# Fitting a minibinder to a helical site on a DUF86 protein

A protein surface that mixes hydrocarbon with charge poses a double problem. A binder must cover the nonpolar side chains while offering nearby polar groups partners as good as the water they lose. The site here was such a surface, on a DUF86 domain-containing protein from Methylococcaceae, and the binder was a 74-residue miniprotein. All structures and binding effects below were computed, and none was measured.

Target sequence: MSQMLLQTIEEAGVAVLTLCEGIEESEFAKSRLTRQEVCRQLGILGVAAHGLAPSMQAALPEIDWASWSNMAESEAKDNPRLWQVISVLVPETLMWLRVYRNQQPELFRTASV

Starting binder: SDERLRYLLMLAIKDIPEKITIESFAKILSEQVGVEFTVKAVKKALKIALKSEENKEKFSKVLLKEDIEDIEKS

Predicted structure:
Amino acid sequence: MSQMLLQTIEEAGVAVLTLCEGIEESEFAKSRLTRQEVCRQLGILGVAAHGLAPSMQAALPEIDWASWSNMAESEAKDNPRLWQVISVLVPETLMWLRVYRNQQPELFRTASV
Amino acid sequence: SDERLRYLLMLAIKDIPEKITIESFAKILSEQVGVEFTVKAVKKALKIALKSEENKEKFSKVLLKEDIEDIEKS
């Protein structure tokens, strides 16, 4: 269960970075298609983060789980700090997931067949 | 980037109800993204995207067959 949620978090985060690669806040603000899909992916990320067991969140303490849980309870499109989430929170979350994947790869392992 | 544009292409086709020209597609995409994309840039990204049979099936529902064939042969 936790490895599927962590994979969902990572995939949603990578999607956000892809959609925003090489653009500035002003271009993001003008792009309805980009904003809509980014907000959808942030919603998926927030729900997955919220569903992660507290013991698993405690195992990755550098990730700001509280901020992600707050986004699961509200619409990302209405977040006045949306660009900060995209430009800071998402990259930091993905960086820590990469660190923990290297240190504790079993957390990310799909169930054996 | 090319990966960003390919992602945007996949998003844009979801709302196209009937087949359109590549020129019309580029215009719709530009309006939705808020930045102008040339037909040349769209064709370049589509050539890569069309290497996937799954993607080719999706784009075939919204682009003319002759435009797809032209892009693949370019």

The target presented nonpolar A15, L19, I23 and L33 among acidic E21, E27 and E37, basic K30 and R32, and polar T18, S31, T34 and Q41. The starting binder met this largely helical site with its N-terminus, helix 1, and the end of helix 2 with the following loop. Each round made substitutions in the current lead, initially the starting binder, and was compared with it.

## Round 1: L8M/V33L

Binder L8, in helix 1, packed on target L33, while binder V33, in helix 2, made a backbone hydrogen bond to target S31. With L8M/V33L in place, predicted binding was weaker than for the current lead.

M8 reached both L33 and T34 of the target, but the new leucine only grazed the surface and the S31 bond disappeared. Extra reach may not have repaid that loss.

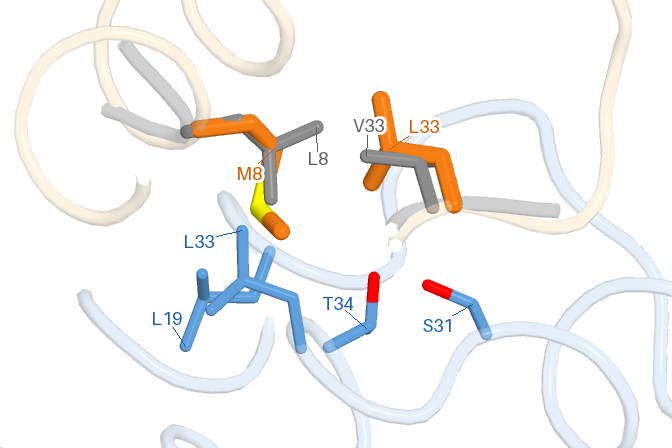
L8M/V33L beside target L19, S31, L33 and T34, with old side chains gray, new ones orange and target residues blue. Each close-up shows one of several predicted models, with close polar atoms joined by dashes; a bond that most other predictions lack is treated as absent in the text.

## Round 2: L29A/G34S

Binder L29, in helix 2, brushed target L33, and binder G34, in the next loop, brushed target K30. L29A/G34S sent predicted binding sharply down.

A29 lost touch with the target, and S34 remained marginal. Binder D15 gained a salt bridge to target R32, but binder R4 lost target I23 and T34, and binder S1 stopped packing on target E21. Such distant changes suggested a shifted binder.

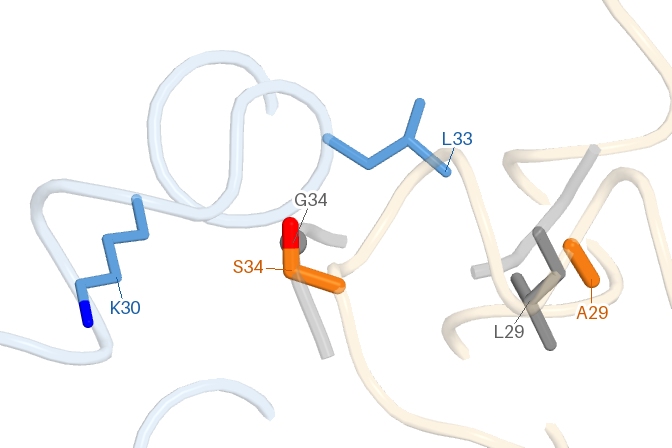
L29A/G34S with target K30 and L33.

## Round 3: A12I/T21P

Binder A12, in helix 1, scarcely reached target L33, and the binder's loop residue T21 had no stable contact. With A12I/T21P, the binder was predicted to grip the target better, and it became the current lead.

I12 packed on target L33, and binder D15 formed a salt bridge with target R32, although binder Q32 stopped packing on L33. The larger side chain plausibly covered more of that leucine. P21 stayed off the interface but might have stiffened its loop, so neither substitution could take sole credit.

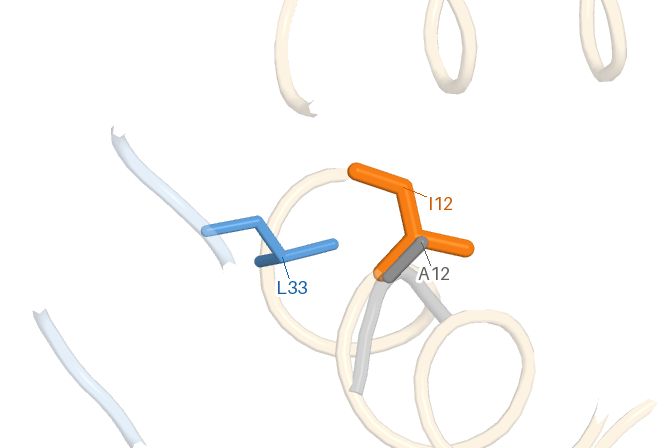
A12I beside target L33.

## Round 4: I13A/L50F

Neither binder I13, in helix 1, nor L50, in helix 3, had a lasting target contact. The I13A/L50F variant seemed, in the model, to bind less strongly than the current lead.

Both positions remained off the interface, yet the bridge from binder D15 to target R32 vanished and binder E3 sat near the like-charged target E21. Binder Q32 regained its packing on target L33. Altered packing within the binder may have displaced helix 1.

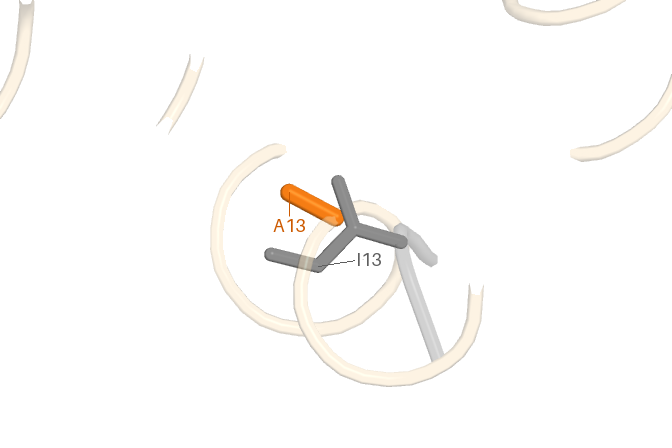
I13A, with no target residue close enough to draw.

## Round 5: E3K/P17N

Binder E3, in helix 1, packed on target T18, while P17 lay in a binder loop without steady contacts. Adding E3K/P17N was expected to make about no difference to binding, and the lead was kept.

K3 only skimmed T18, and N17 made no contact. Reversing a charge near target E21 brought no salt bridge, suggesting that position 3 was peripheral.

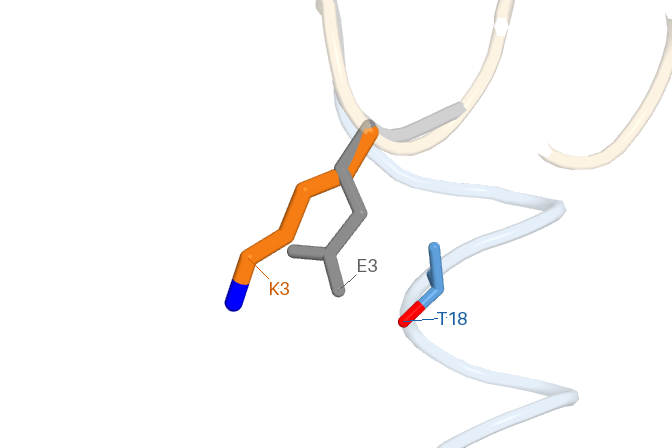
E3K beside target T18.

## Round 6: L11Y/D15A

In binder helix 1, L11 packed on target L33 and E37, and D15 paired with target R32. Predicted engagement of the target by L11Y/D15A waned greatly.

The variant could not be placed reliably, so its contacts were unknown. Tyrosine may have crowded the leucine's space, while alanine could not pair with arginine.

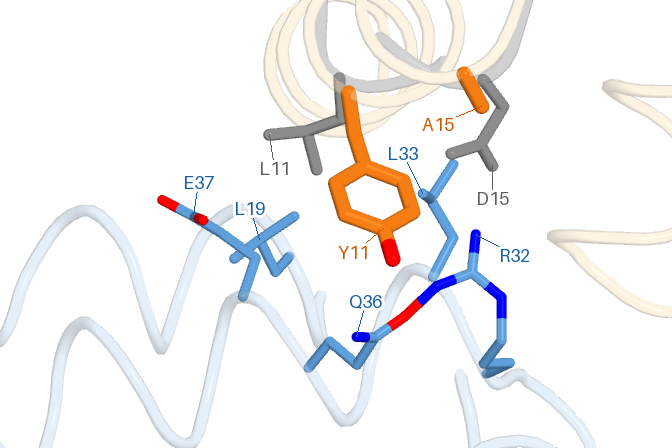
L11Y/D15A laid onto the earlier design's pose, with target L19, R32, L33, Q36 and E37.

## Round 7: S1H/D15W

Binder S1 hydrogen-bonded to and packed on target E21, and binder D15 supplied the bridge to target R32. With S1H/D15W in place, modelled binding was weaker than for the current lead.

H1 kept only a backbone hydrogen bond to E21, which binder E3 now approached. W15 packed on target L33 and Q36, but that added surface apparently did not offset the lost charge pair and the changes around E21.

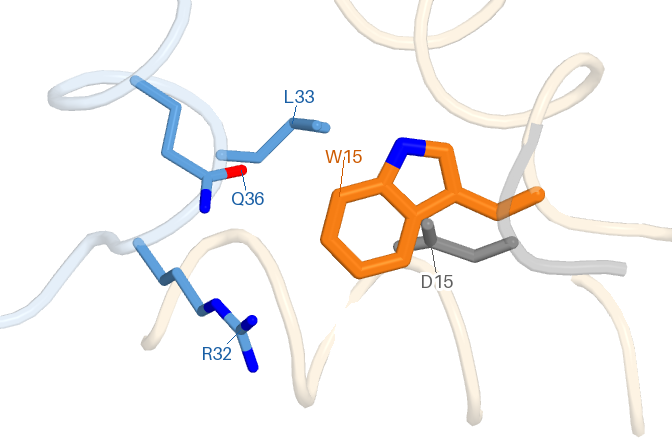
D15W with target R32, L33 and Q36.

## Round 8: E3M/G34L

Binder E3 rested on target T18, and binder G34 lay at the fringe of target K30. E3M/G34L took predicted binding far below the lead's.

M3 hardly met T18. L34 packed on K30, but binder D15 lost target R32 and binder V33 lost its bond to target S31. Since loosening the T18 contact had been tolerated in round 5, suspicion fell on G34L. Glycine permits backbone angles that other residues resist, and this loop may have needed them.

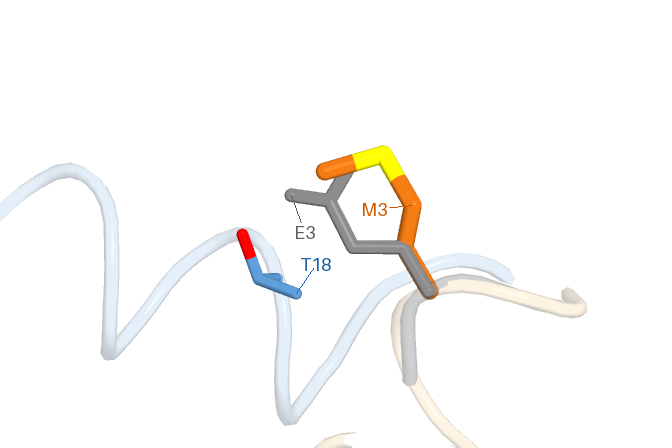
E3M beside target T18.

## Round 9: S1Y/E3D/R4M/L8F

Binder S1, E3 and L8 touched target E21, T18 and L33, respectively. Binder R4, in helix 1, packed on target L19 and I23 and hydrogen-bonded to T34 and the L19 backbone. With S1Y/E3D/R4M/L8F, the binder was predicted to grip far worse.

No dependable complex emerged. Methionine could not reproduce arginine's hydrogen bonds, a plausible cost, but four simultaneous changes obscured the cause.

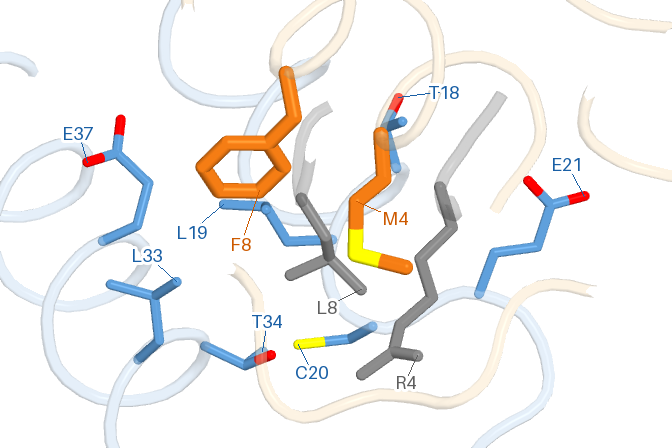
R4M/L8F with target T18, L19, C20, E21, L33, T34 and E37.

## Round 10: E3N/R4Y/L29T/G34Y

Binder E3 touched target T18, and R4 spanned target L19, I23 and T34. Binder L29 and G34 lightly met target L33 and K30. The E3N/R4Y/L29T/G34Y variant appeared to bind far less strongly in the prediction.

Its position on the target was unresolved. Rigid rings in place of a flexible arginine and a loop glycine could each have disturbed the fit.

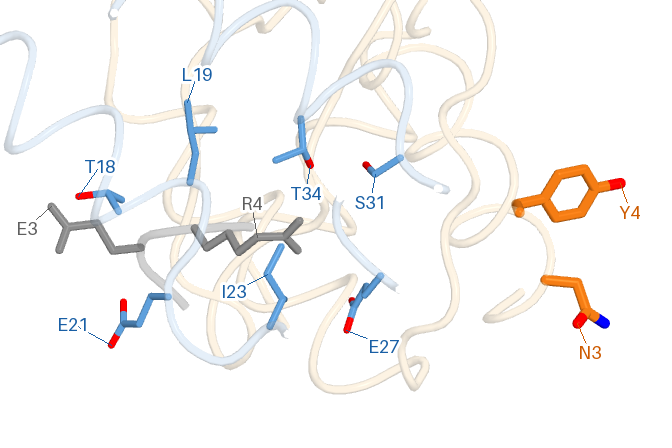
R4Y/E3N laid onto the earlier design's pose, with target T18, L19, E21, I23, E27, S31 and T34.

## Round 11: Y7R/Q32E

Binder Y7, in helix 1, packed on target A15, T18, L19 and E37 and hydrogen-bonded to E37 and Q41. Binder Q32, in helix 2, bonded backbone to backbone with target R32 and L33 and made a further hydrogen bond to R32. Adding Y7R/Q32E was expected to make binding much weaker.

The model gave no trustworthy arrangement, although both new charges looked complementary to the target. Tyrosine's combination of a flat ring and a hydroxyl was probably hard to replace.

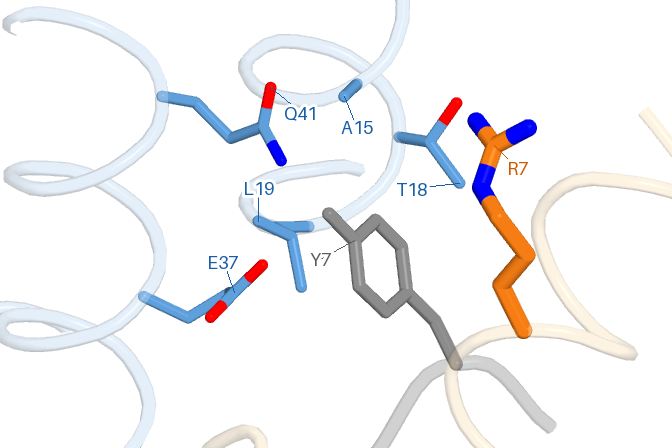
Y7R with target A15, T18, L19, E37 and Q41.

## Round 12: Q32M/V33A

Binder Q32 hydrogen-bonded to target R32 and L33, while binder V33 bonded to target S31 and, in this lead, packed on L33. Computed engagement by Q32M/V33A fell steeply.

The backbone bonds survived, and M32 packed on target L33. However, the additional hydrogen bond to R32 and the valine's packing were gone, as were the binder's D15 bridge and its V35 contact with target E27. Backbone pairing alone seemed insufficient.

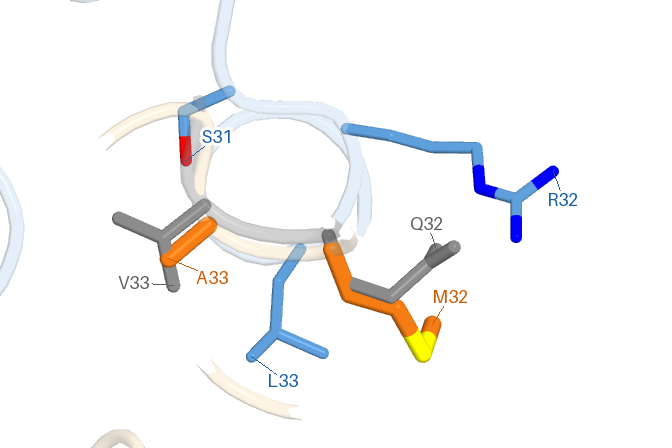
Q32M/V33A with target S31, R32 and L33.

## Round 13: I13A/V35T

Binder I13 had no steady target contact, and V35, in the loop after helix 2, packed on target E27. With I13A/V35T in place, predicted binding was weaker than for the current lead.

T35 hydrogen-bonded to E27. Elsewhere, the changes of round 4 recurred: the binder's D15 bridge broke, its E3 neared target E21, and its Q32 packed on target L33. I13A was common to both rounds, suggesting that the isoleucine helped position helix 1.

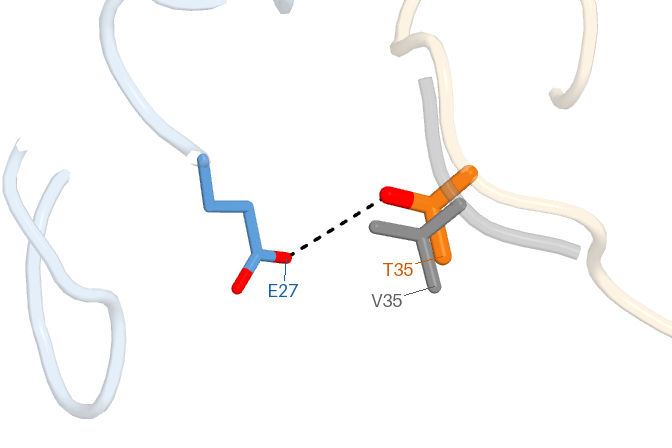
V35T beside target E27.

## Round 14: E3K/V33M

Binder E3 packed on target T18, and binder V33 engaged target S31 and L33. E3K/V33M sent modelled binding far down.

K3 again grazed T18. M33 still packed on target L33, and binder L8 gained target L19, but the S31 bond and the binder's D15 bridge were lost. E3K had been tolerated alongside P17N, making V33M the likelier cause. Compact valine may have seated the backbone better.

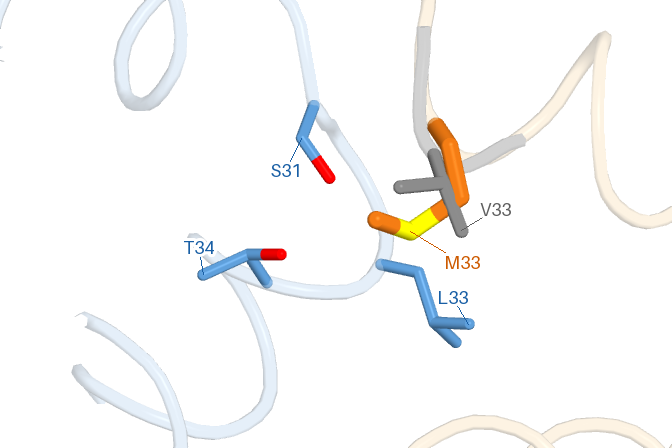
V33M with target S31, L33 and T34.

## Round 15: S1H/R4K/L8V/V33S

Binder S1 met target E21, R4 met target L19, I23 and T34, and L8 and V33 flanked target L33, with V33 also bonding to S31. With S1H/R4K/L8V/V33S, the predicted grip was far worse.

No convincing binding mode was found. Lysine preserved the charge but not arginine's branched hydrogen-bonding group, and the smaller residues at 8 and 33 probably offered the target leucine less cover.

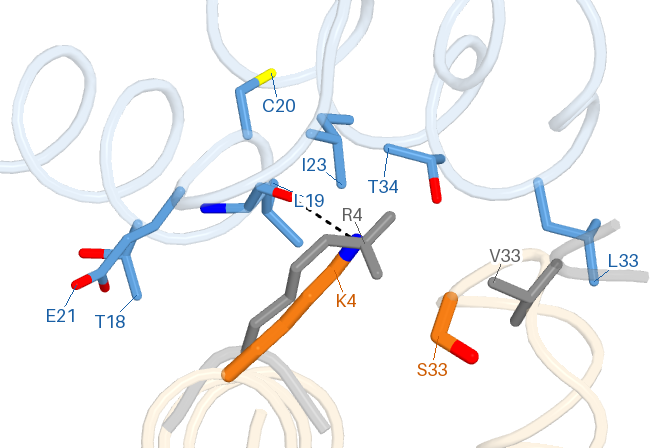
R4K/V33S with target T18, L19, C20, E21, I23, L33 and T34.

## Round 16: S1G/D15L/L29M/G34A

Binder S1 and D15 made polar contacts with target E21 and R32, while binder L29 and G34 skirted target L33 and K30. The S1G/D15L/L29M/G34A variant was predicted to bind much less strongly than the lead.

Its placement was too uncertain to reveal contacts. Removing the acid and replacing the loop glycine were both plausible causes.

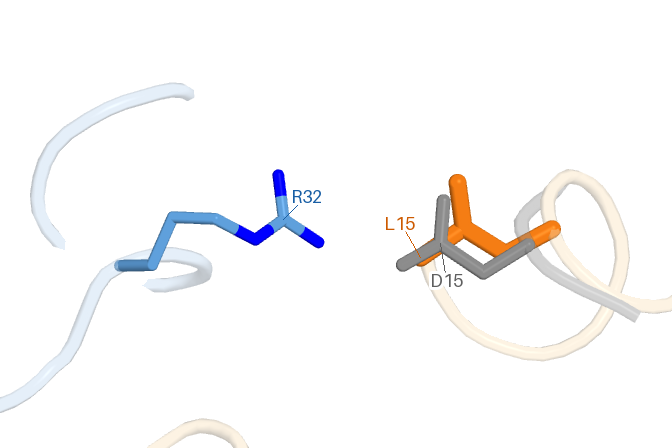
D15L laid onto the earlier design's pose, beside target R32.

## Round 17: D15E/L50F

Binder D15 formed the salt bridge with target R32, and binder L50 had no stable target contact. Adding D15E/L50F was expected to make binding tighter, and this variant became the current lead.

E15 kept the bridge, and F50 stayed off the interface, so the contacts alone did not explain the gain. Glutamate reaches farther and suits a helix better than aspartate, which may have helped, though F50 could have acted through the fold. Its presence here also strengthened the case against I13A in round 4.

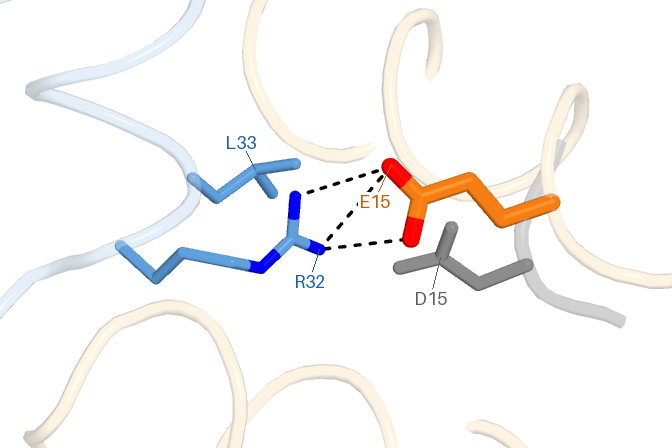
D15E with target R32 and L33.

## Round 18: K19P/Q32N/I48V/A49L

Binder Q32 hydrogen-bonded to target R32 and L33. The binder's loop residue K19 and helix 3 residues I48 and A49 had no lasting target contacts. Predicted engagement by K19P/Q32N/I48V/A49L intensified, and it became the current lead.

N32 retained the hydrogen bonds and added packing on target R32, so the shorter amide may have fitted more closely. The other three positions stayed off the interface, though indirect contributions could not be excluded.

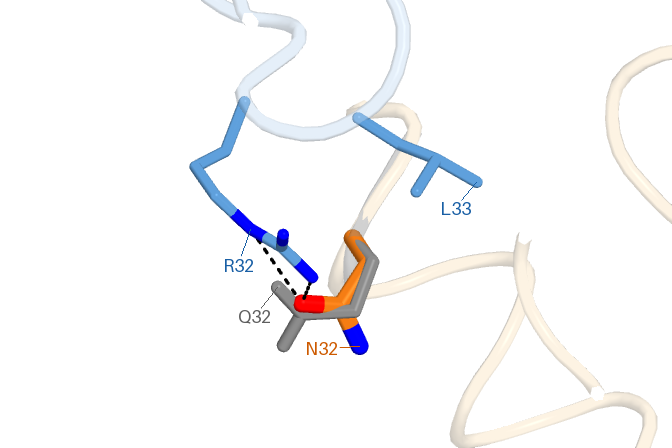
Q32N with target R32 and L33.

## What the predictions favored

The best design came from round 18 and carried A12I/D15E/K19P/T21P/Q32N/I48V/A49L/L50F. It was predicted to bind far better than the starting binder, with a confidently modelled interface.

Final binder: SDERLRYLLMLIIKEIPEPIPIESFAKILSENVGVEFTVKAVKKALKVLFKSEENKEKFSKVLLKEDIEDIEKS

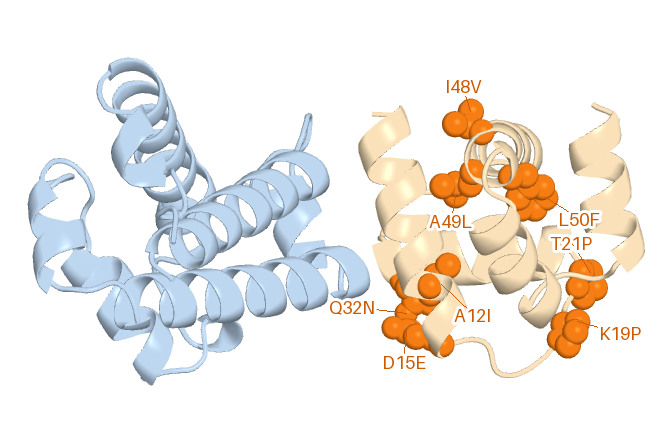
The final complex, with the target pale blue, the binder pale orange and side chains that differ from the start as orange spheres.

The predictions favored a nonpolar cluster around target L33, built from binder L8, L11, I12 and V33. Beside it, target R32 was best served by an acid at binder position 15 and an amide at 32, glutamate and asparagine in the best design. Backbone hydrogen bonds from binder positions 32 and 33 secured the target's S31 to L33 stretch.

Around target L19, the predictions favored keeping binder R4 and Y7, each of which combined packing with hydrogen bonding. At the edges, binder S1 bonded to target E21 and V35 packed on target E27, while position 3 appeared more tolerant.

Variants fared worse when they removed the charge at binder position 15, resized L8, L11 or V33, replaced R4, Y7 or G34, or trimmed I13. Because substitutions always came in groups, these remained inferences. Overall, the predictions favored modest adjustments that preserved the polar contacts, and disfavored added bulk that came at their expense.